User: The target is a HipA N-terminal subdomain 1 domain-containing protein from Geotoga petraea: MNELRVVHNRKKGRITVGYLKKIPEGYLFEYDENYLKNNKKIFFAKSKGNKFINKKMFAFFKSRLPDEKRPDIQEILESYGLKEYDDFELLARTKGKIMTDNYEFEKMK

The starting binder is this nanobody: EVQLVESGGGLVQAGESLRLSCAASGSISNIYLMGWYRQPPGKQREGVAAISIAGRETYAESVKGRFAISKANAKNTVYLQMNSLRPEDTAVYYCKVITLRSSYWGQGTQVTVSS

Co-folded model of the target and the binder:
């Protein structure tokens, strides 16, 4: 079972935001309990609770991935050692890093 | 808008080395891959070497062991160290950068290897 830890890199250190899992129903995201004590939600801010399930990859994570239908997608996949598009694996291998923020994702055991 | 500038090309004798540089500038989104392609005289453009943001390197069979790709993430720059050059390495070398938004090409730099 693959799980990714969502980390926010700040000047004062790395803050665990939560965890993303691939589950039979789709995807589960759970905020870290300590994160919510001191920080605002980064998505689902108007929703109650700290666990969220969706059949499709959550928009926050999906926005960090190349579009599956782009013409150069096979070149990107090859560069990460993938034969086919797998959003969870791409997140793990790219670490979800983008230039506009300081979030990254770490594969759990 | 991304601009790519290659440098380091030139005329050398067989067996010598060259180092190519490609600097990316402009509105750079997340870079997935940086790499080098070449177009020999009268032939189609072909892949030479590429490096992912995570450091995974790939090479064309014809250059394995002779060429080495590297990057400086802080400068958005990719390098191609070309050792043991042969006349068949003569080509215009193009930088390519693949980002979250699109792929981009440089204008090319000429490498000529004389016997």
């Amino acid at each position: 079972m693959n799980e990714l830890r969502v980390v926010h890199n700040r000047k004062k250190g790395r803050i665990t935001v939560g965890y993303l899992k691939k589950i039979p129903e789709g995807y589960l995201f759970e905020y870290d309990e300590n994160y919510l004590k001191n920080n605002k939600k980064i998505f689902f801010a108007k929703s109650k609770g700290n666990k969220f399930i969706n059949k499709k990859m959550f928009a926050f994570f999906k926005s960090r991935l190349p579009d599956e239908k782009r013409p150069d997608i096979q070149e990107i996949l090859e560069s990460y050692g993938l034969k086919e598009y797998d959003d969870f694996e791409l997140l793990a291998r790219t670490k979800g890093k983008i230039m506009t923020d300081n979030y990254e994702f770490e594969k759990m055991k | 808008e991304v601009q790519l500038v290659e440098s380091g090309g030139g005329l050398v004798q067989a067996g010598e080395s060259l180092r190519l540089s490609c600097a990316a500038s402009g509105s750079i989104s997340n870079i997935y891959l940086m790499g080098w392609y070449r177009q020999p005289p009268g032939k189609q453009r072909e892949g030479v070497a590429a490096i992912s943001i995570a450091g995974r390197e790939t090479y064309a069979e014809s250059v394995k062991g002779r060429f080495a790709i590297s990057k400086a993430n802080a400068k958005n720059t990719v390098y191609l160290q070309m050792n043991s050059l042969r006349p068949e390495d003569t080509a215009v070398y193009y930088c390519k950068v693949i980002t979250l938004r699109s792929s981009y090409w440089g204008q090319g730099t000429q490498v000529t290897v004389s016997s």

Where do they meet?

Reply: The nanobody's three CDR loops and framework residue Y37 cover a helical stretch of the target containing E75, I76, S79 and Y80, plus nearby loop residues such as P66 and R70. Numbering is sequential along each chain, with no antibody scheme. Every structure and every verdict on binding here comes from computation, not measurement.

User: Taking the best design so far as the baseline each time, what does K to I at position 96, in CDR3, do?

Reply: It is predicted to be strongly deleterious. The binder's K96 forms a salt bridge with target E75, which uncharged isoleucine cannot replace. The mutant has no reliable modelled pose.

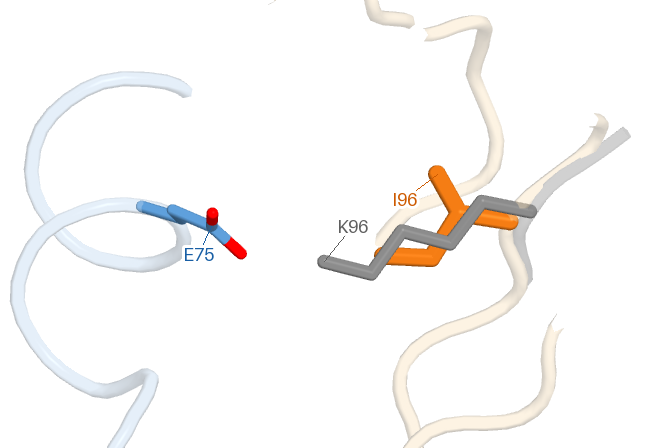
K to I at position 96 near target E75, with the old side chain gray, the new one orange and target residues blue. In every panel, a dashed line is a polar contact in that particular model; the text counts only contacts that most of the models share.

User: What about Y to V at position 32 in CDR1, with S to E at position 52 in CDR2?

Reply: The pair is predicted to be deleterious. The binder's Y32 lies against target P66, I76, Y80 and T94 and hydrogen-bonds to the R64 backbone, while S52 only grazes S79. The new complex is too uncertain to read, and neither mutation can be singled out.

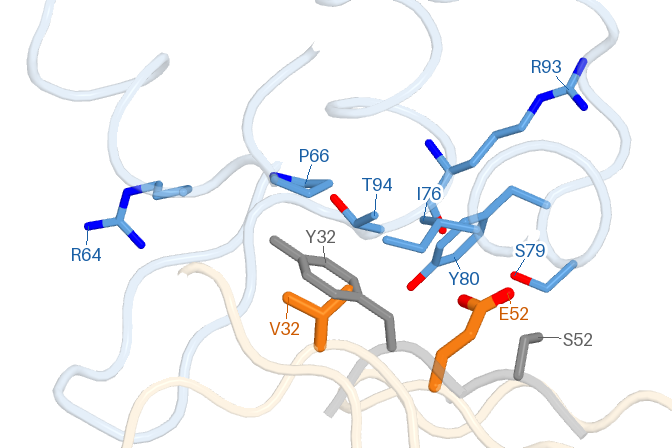
Y to V at position 32 and S to E at position 52, with target P66, I76, S79 and Y80.

User: And L to F at position 100, in CDR3?

Reply: This is also predicted to be deleterious. The binder's L100 rests against target L65, and its backbone hydrogen-bonds to R70. A rigid ring may fit poorly there, though no dependable pose confirms it.

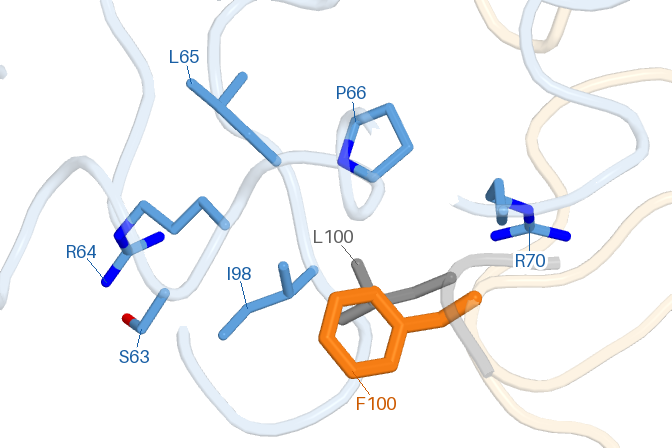
L to F at position 100, with target L65, P66 and R70.

User: How does K to T at position 96 fare?

Reply: The predicted effect is strongly deleterious, again without a trustworthy pose. Polar threonine fails like nonpolar isoleucine, suggesting that target E75 needs lysine's charge and reach.

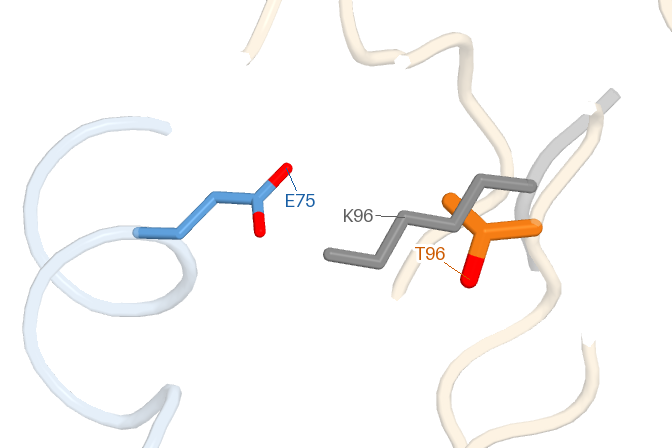
K to T at position 96, with target E75.

User: What about I to S at position 53 and A to E at position 54, in CDR2?

Reply: Together they are predicted to be beneficial, and both enter the baseline. The binder's I53 hardly reaches target Y80, whereas serine hydrogen-bonds to it. A54 has no consistent partner, whereas glutamate forms a salt bridge with target K95. Binder S29 also gains a backbone hydrogen bond with target M99. Either mutation, or both, could drive the gain.

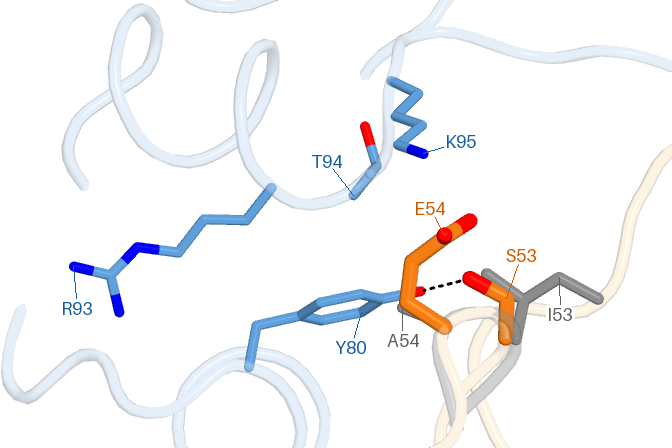
I to S at position 53 and A to E at position 54, with target Y80 and K95.

User: And Y to D at position 32?

Reply: That is predicted to be strongly deleterious, and the binder can no longer be placed with confidence. Aspartate probably loses the ring's contacts while putting a charge beside the target's nonpolar P66 and I76.

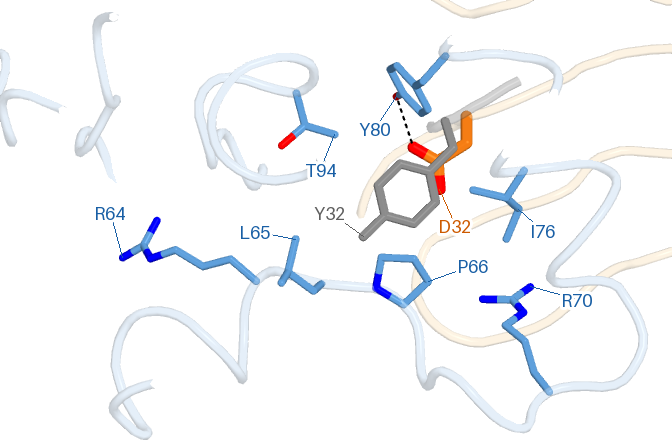
Y to D at position 32, with target P66, I76 and Y80.

User: What does I to Q at position 98, in CDR3, do?

Reply: It is predicted to be neutral, so the baseline stands. The binder's isoleucine sits against target E75 and I76. Glutamine keeps touching I76 and hydrogen-bonds to D72 and E75, perhaps just repaying the cost of shedding water.

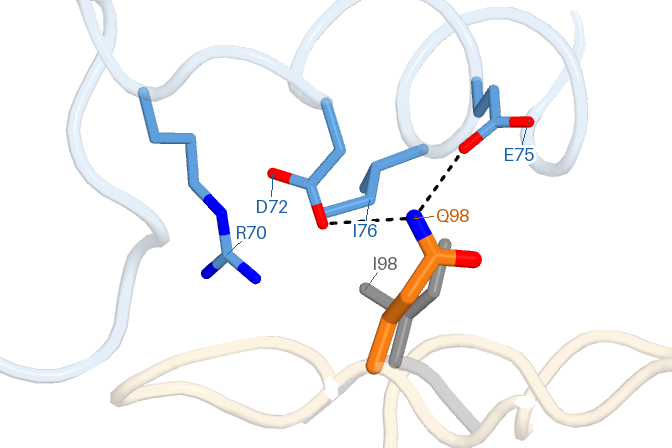
I to Q at position 98, with target D72, E75 and I76.

User: How about L to I at position 33 in CDR1, with T to G at position 99 in CDR3?

Reply: The prediction for this pair is deleterious. Binder residue 33 keeps target S79 but trades E75 for I76, and G99 retains the backbone hydrogen bond to R70. Altered packing or a floppier loop could be responsible.

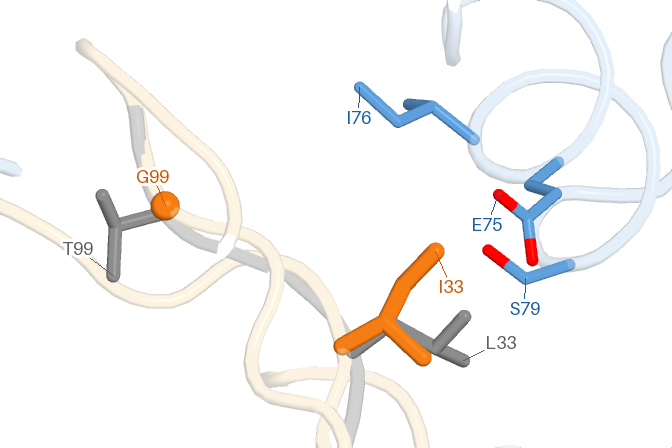
L to I at position 33 and T to G at position 99, with target E75, I76 and S79.

User: And S to G at position 53, with I to M at position 98?

Reply: This design is predicted to be neutral and is not kept. The binder's G53 hydrogen-bonds to target Y80 through its backbone, and M98 adds D72 to the E75 and I76 contacts. Binder E54 leaves target K95 for Y80, while S103 gains a hydrogen bond to R70. Gains and losses may cancel.

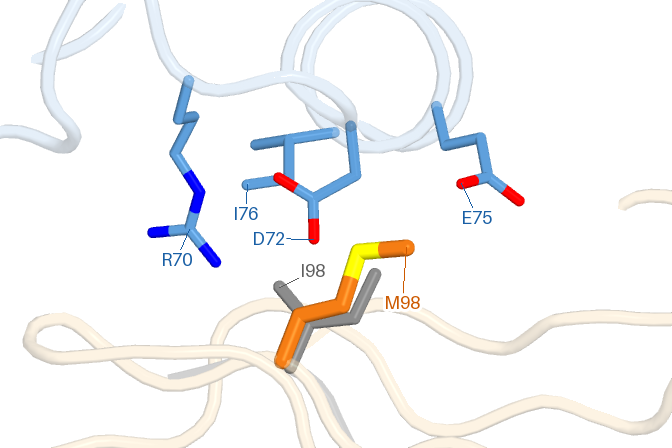
I to M at position 98, with target D72, E75 and I76.

User: What about R to S at position 101, in CDR3?

Reply: A neutral result is predicted, leaving the baseline as it is. Both side chains only brush target R70, so little seems at stake. The hydrogen bond to the target's M99 backbone passes from binder S29 to N30.

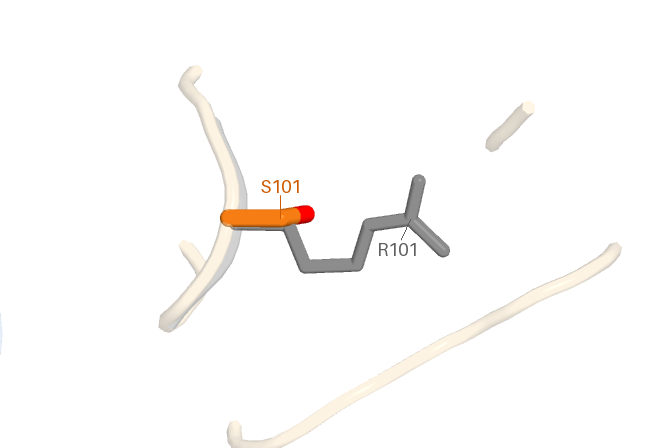
R to S at position 101, with no target residue close enough to draw.

User: And Y to L at position 32?

Reply: This is predicted to be strongly beneficial and becomes the baseline. The binder's leucine keeps target P66 and I76 and the backbone hydrogen bond to Y80, but gives up the ring's contacts with R64, Y80 and T94. Meanwhile, binder S29 swaps its hydrogen bond with target M99 for packing, N30 bonds to the M99 backbone, and E54 gains a salt bridge with K97. A more compact nonpolar side chain may let the surrounding loops settle better.

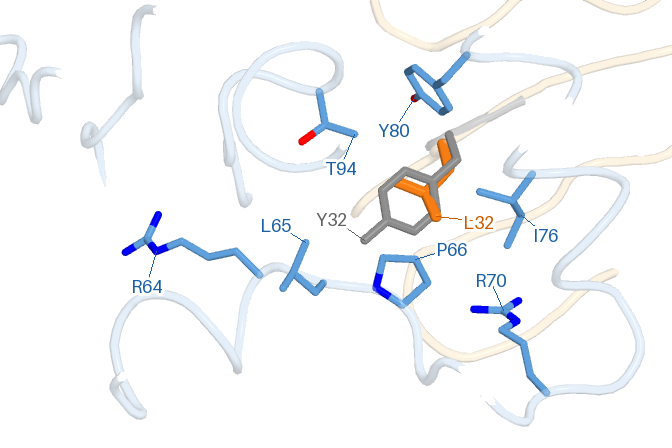
Y to L at position 32, with target R64, P66, I76 and Y80.

User: How does N to R at position 30 in CDR1 fare, with I to L at position 51 in CDR2?

Reply: The combination is predicted to be deleterious. The binder's N30 touches target I98 and bonds to the M99 backbone, whereas arginine bonds to the T94 and K97 backbones. Binder E54 loses its K97 salt bridge, and S29 its M99 contact. Residue 51 has no lasting target contact either way, but an indirect effect remains possible.

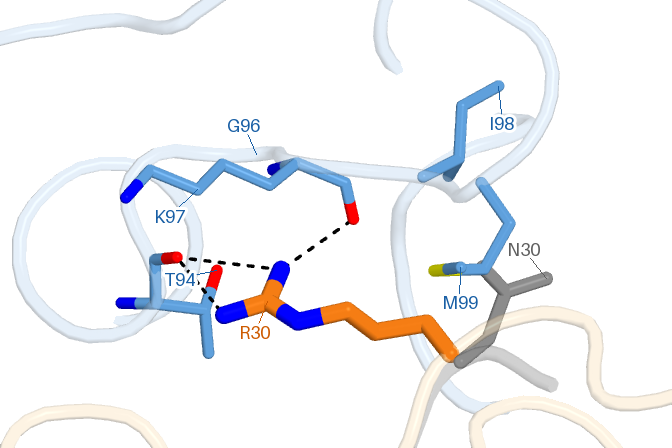
N to R at position 30, with target T94, K97, I98 and M99.

User: What about S to T at position 53?

Reply: It is predicted to be deleterious. The binder's S53 now hydrogen-bonds to target Y80 through both side chain and backbone, but threonine scarcely touches it. Binder S52 also loses target S79, and E54 loses T94. The extra methyl group probably crowds this spot.

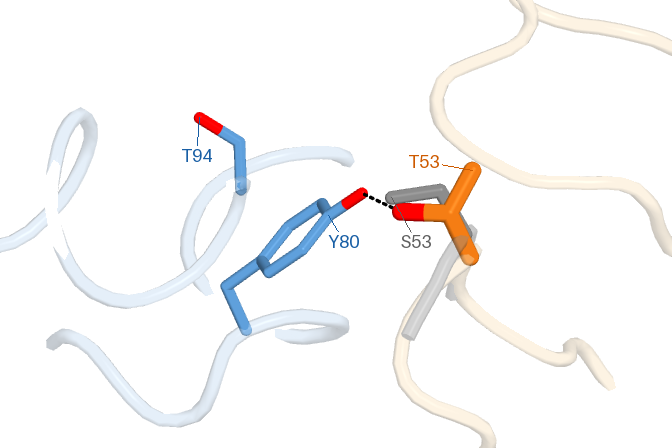
S to T at position 53, with target Y80 and T94.

User: And S to N at position 52?

Reply: This mutation is predicted to be beneficial and joins the baseline. The binder's serine simply lies against target S79 and Y80. Asparagine keeps Y80 and hydrogen-bonds to the S79 backbone, and binder L33 regains E75. That plausibly outweighs binder E54 and R56 losing contact with T94 and Y80, respectively.

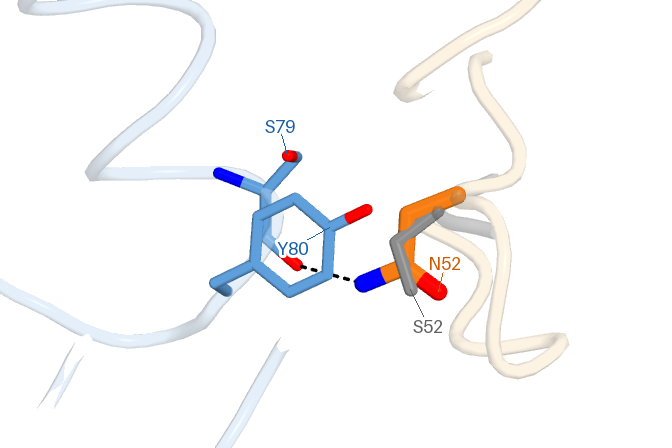
S to N at position 52, with target S79 and Y80.

User: What does L to V at position 100 do?

Reply: The change is predicted to be deleterious. The binder's leucine now spans target R64, L65 and P66, while shorter valine misses P66, though the R70 bond survives. Binder N30 and R56 also lose bonds to the M99 and E78 backbones. Since phenylalanine fares poorly too, leucine's size and shape seem to matter.

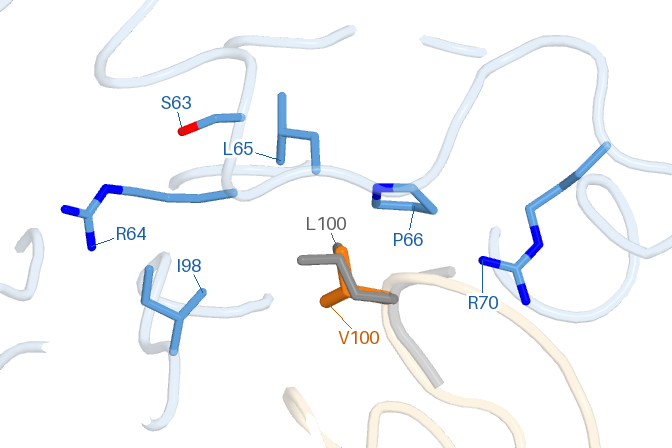
L to V at position 100, with target R64, L65 and P66.

User: And N to E at position 30, with L to V at position 32?

Reply: These are predicted to be strongly deleterious together. The binder's E30 keeps asparagine's contacts, while V32 loses target P66 and leans on Y80. Binder R56 loses its bonds to the E78 and S79 backbones, and S29 loses M99. Valine may be too short, but the new charge could also contribute.

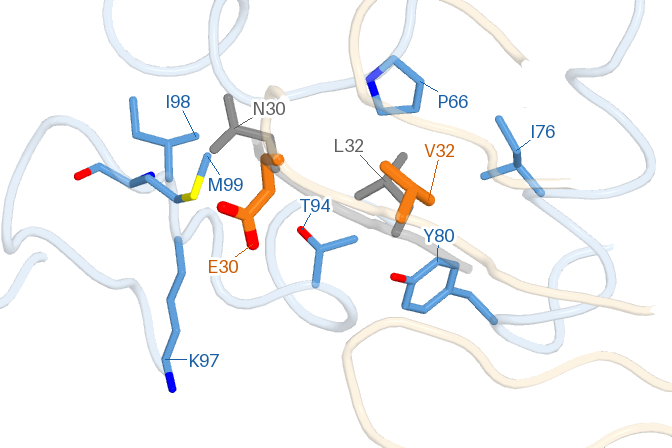
N to E at position 30 and L to V at position 32, with target P66, I76, Y80 and M99.

User: Which design is best overall?

Reply: It carries Y to L at position 32, S to N at position 52, I to S at position 53 and A to E at position 54. It has a confidently modelled interface and is predicted to bind far better than the start: EVQLVESGGGLVQAGESLRLSCAASGSISNILLMGWYRQPPGKQREGVAAINSEGRETYAESVKGRFAISKANAKNTVYLQMNSLRPEDTAVYYCKVITLRSSYWGQGTQVTVSS

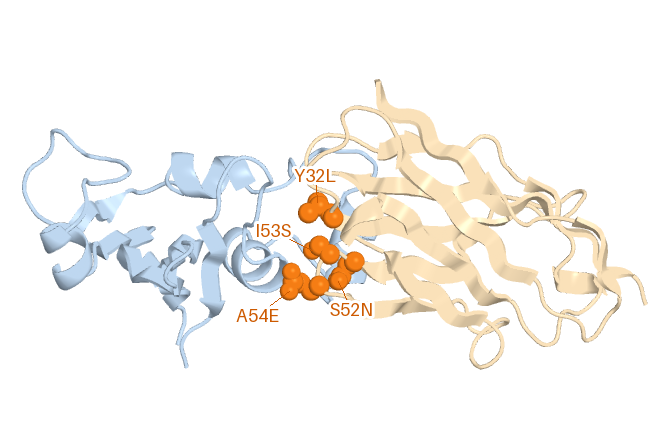
The final complex, with the target pale blue, the binder pale orange and changed side chains as orange spheres.

User: What does this target want from a binder?

Reply: The predictions favor lysine at binder position 96 to pair with target E75, leucine at 32 against P66 and I76, and leucine at 100 along R64 to P66, with the CDR3 backbone bonding to R70. In CDR2, they favor asparagine at 52 for the target's S79 backbone and a small residue at 53 for Y80, with serine there accompanied by glutamate at 54 near K95. Binder positions 98 and 101 tolerate the replacements tried.

They disfavor losing the charge at binder position 96, aspartate at 32, threonine at 53, and phenylalanine or valine at 100. Valine at 32 and charged residues at 30 also look unpromising, though they appear only alongside other mutations.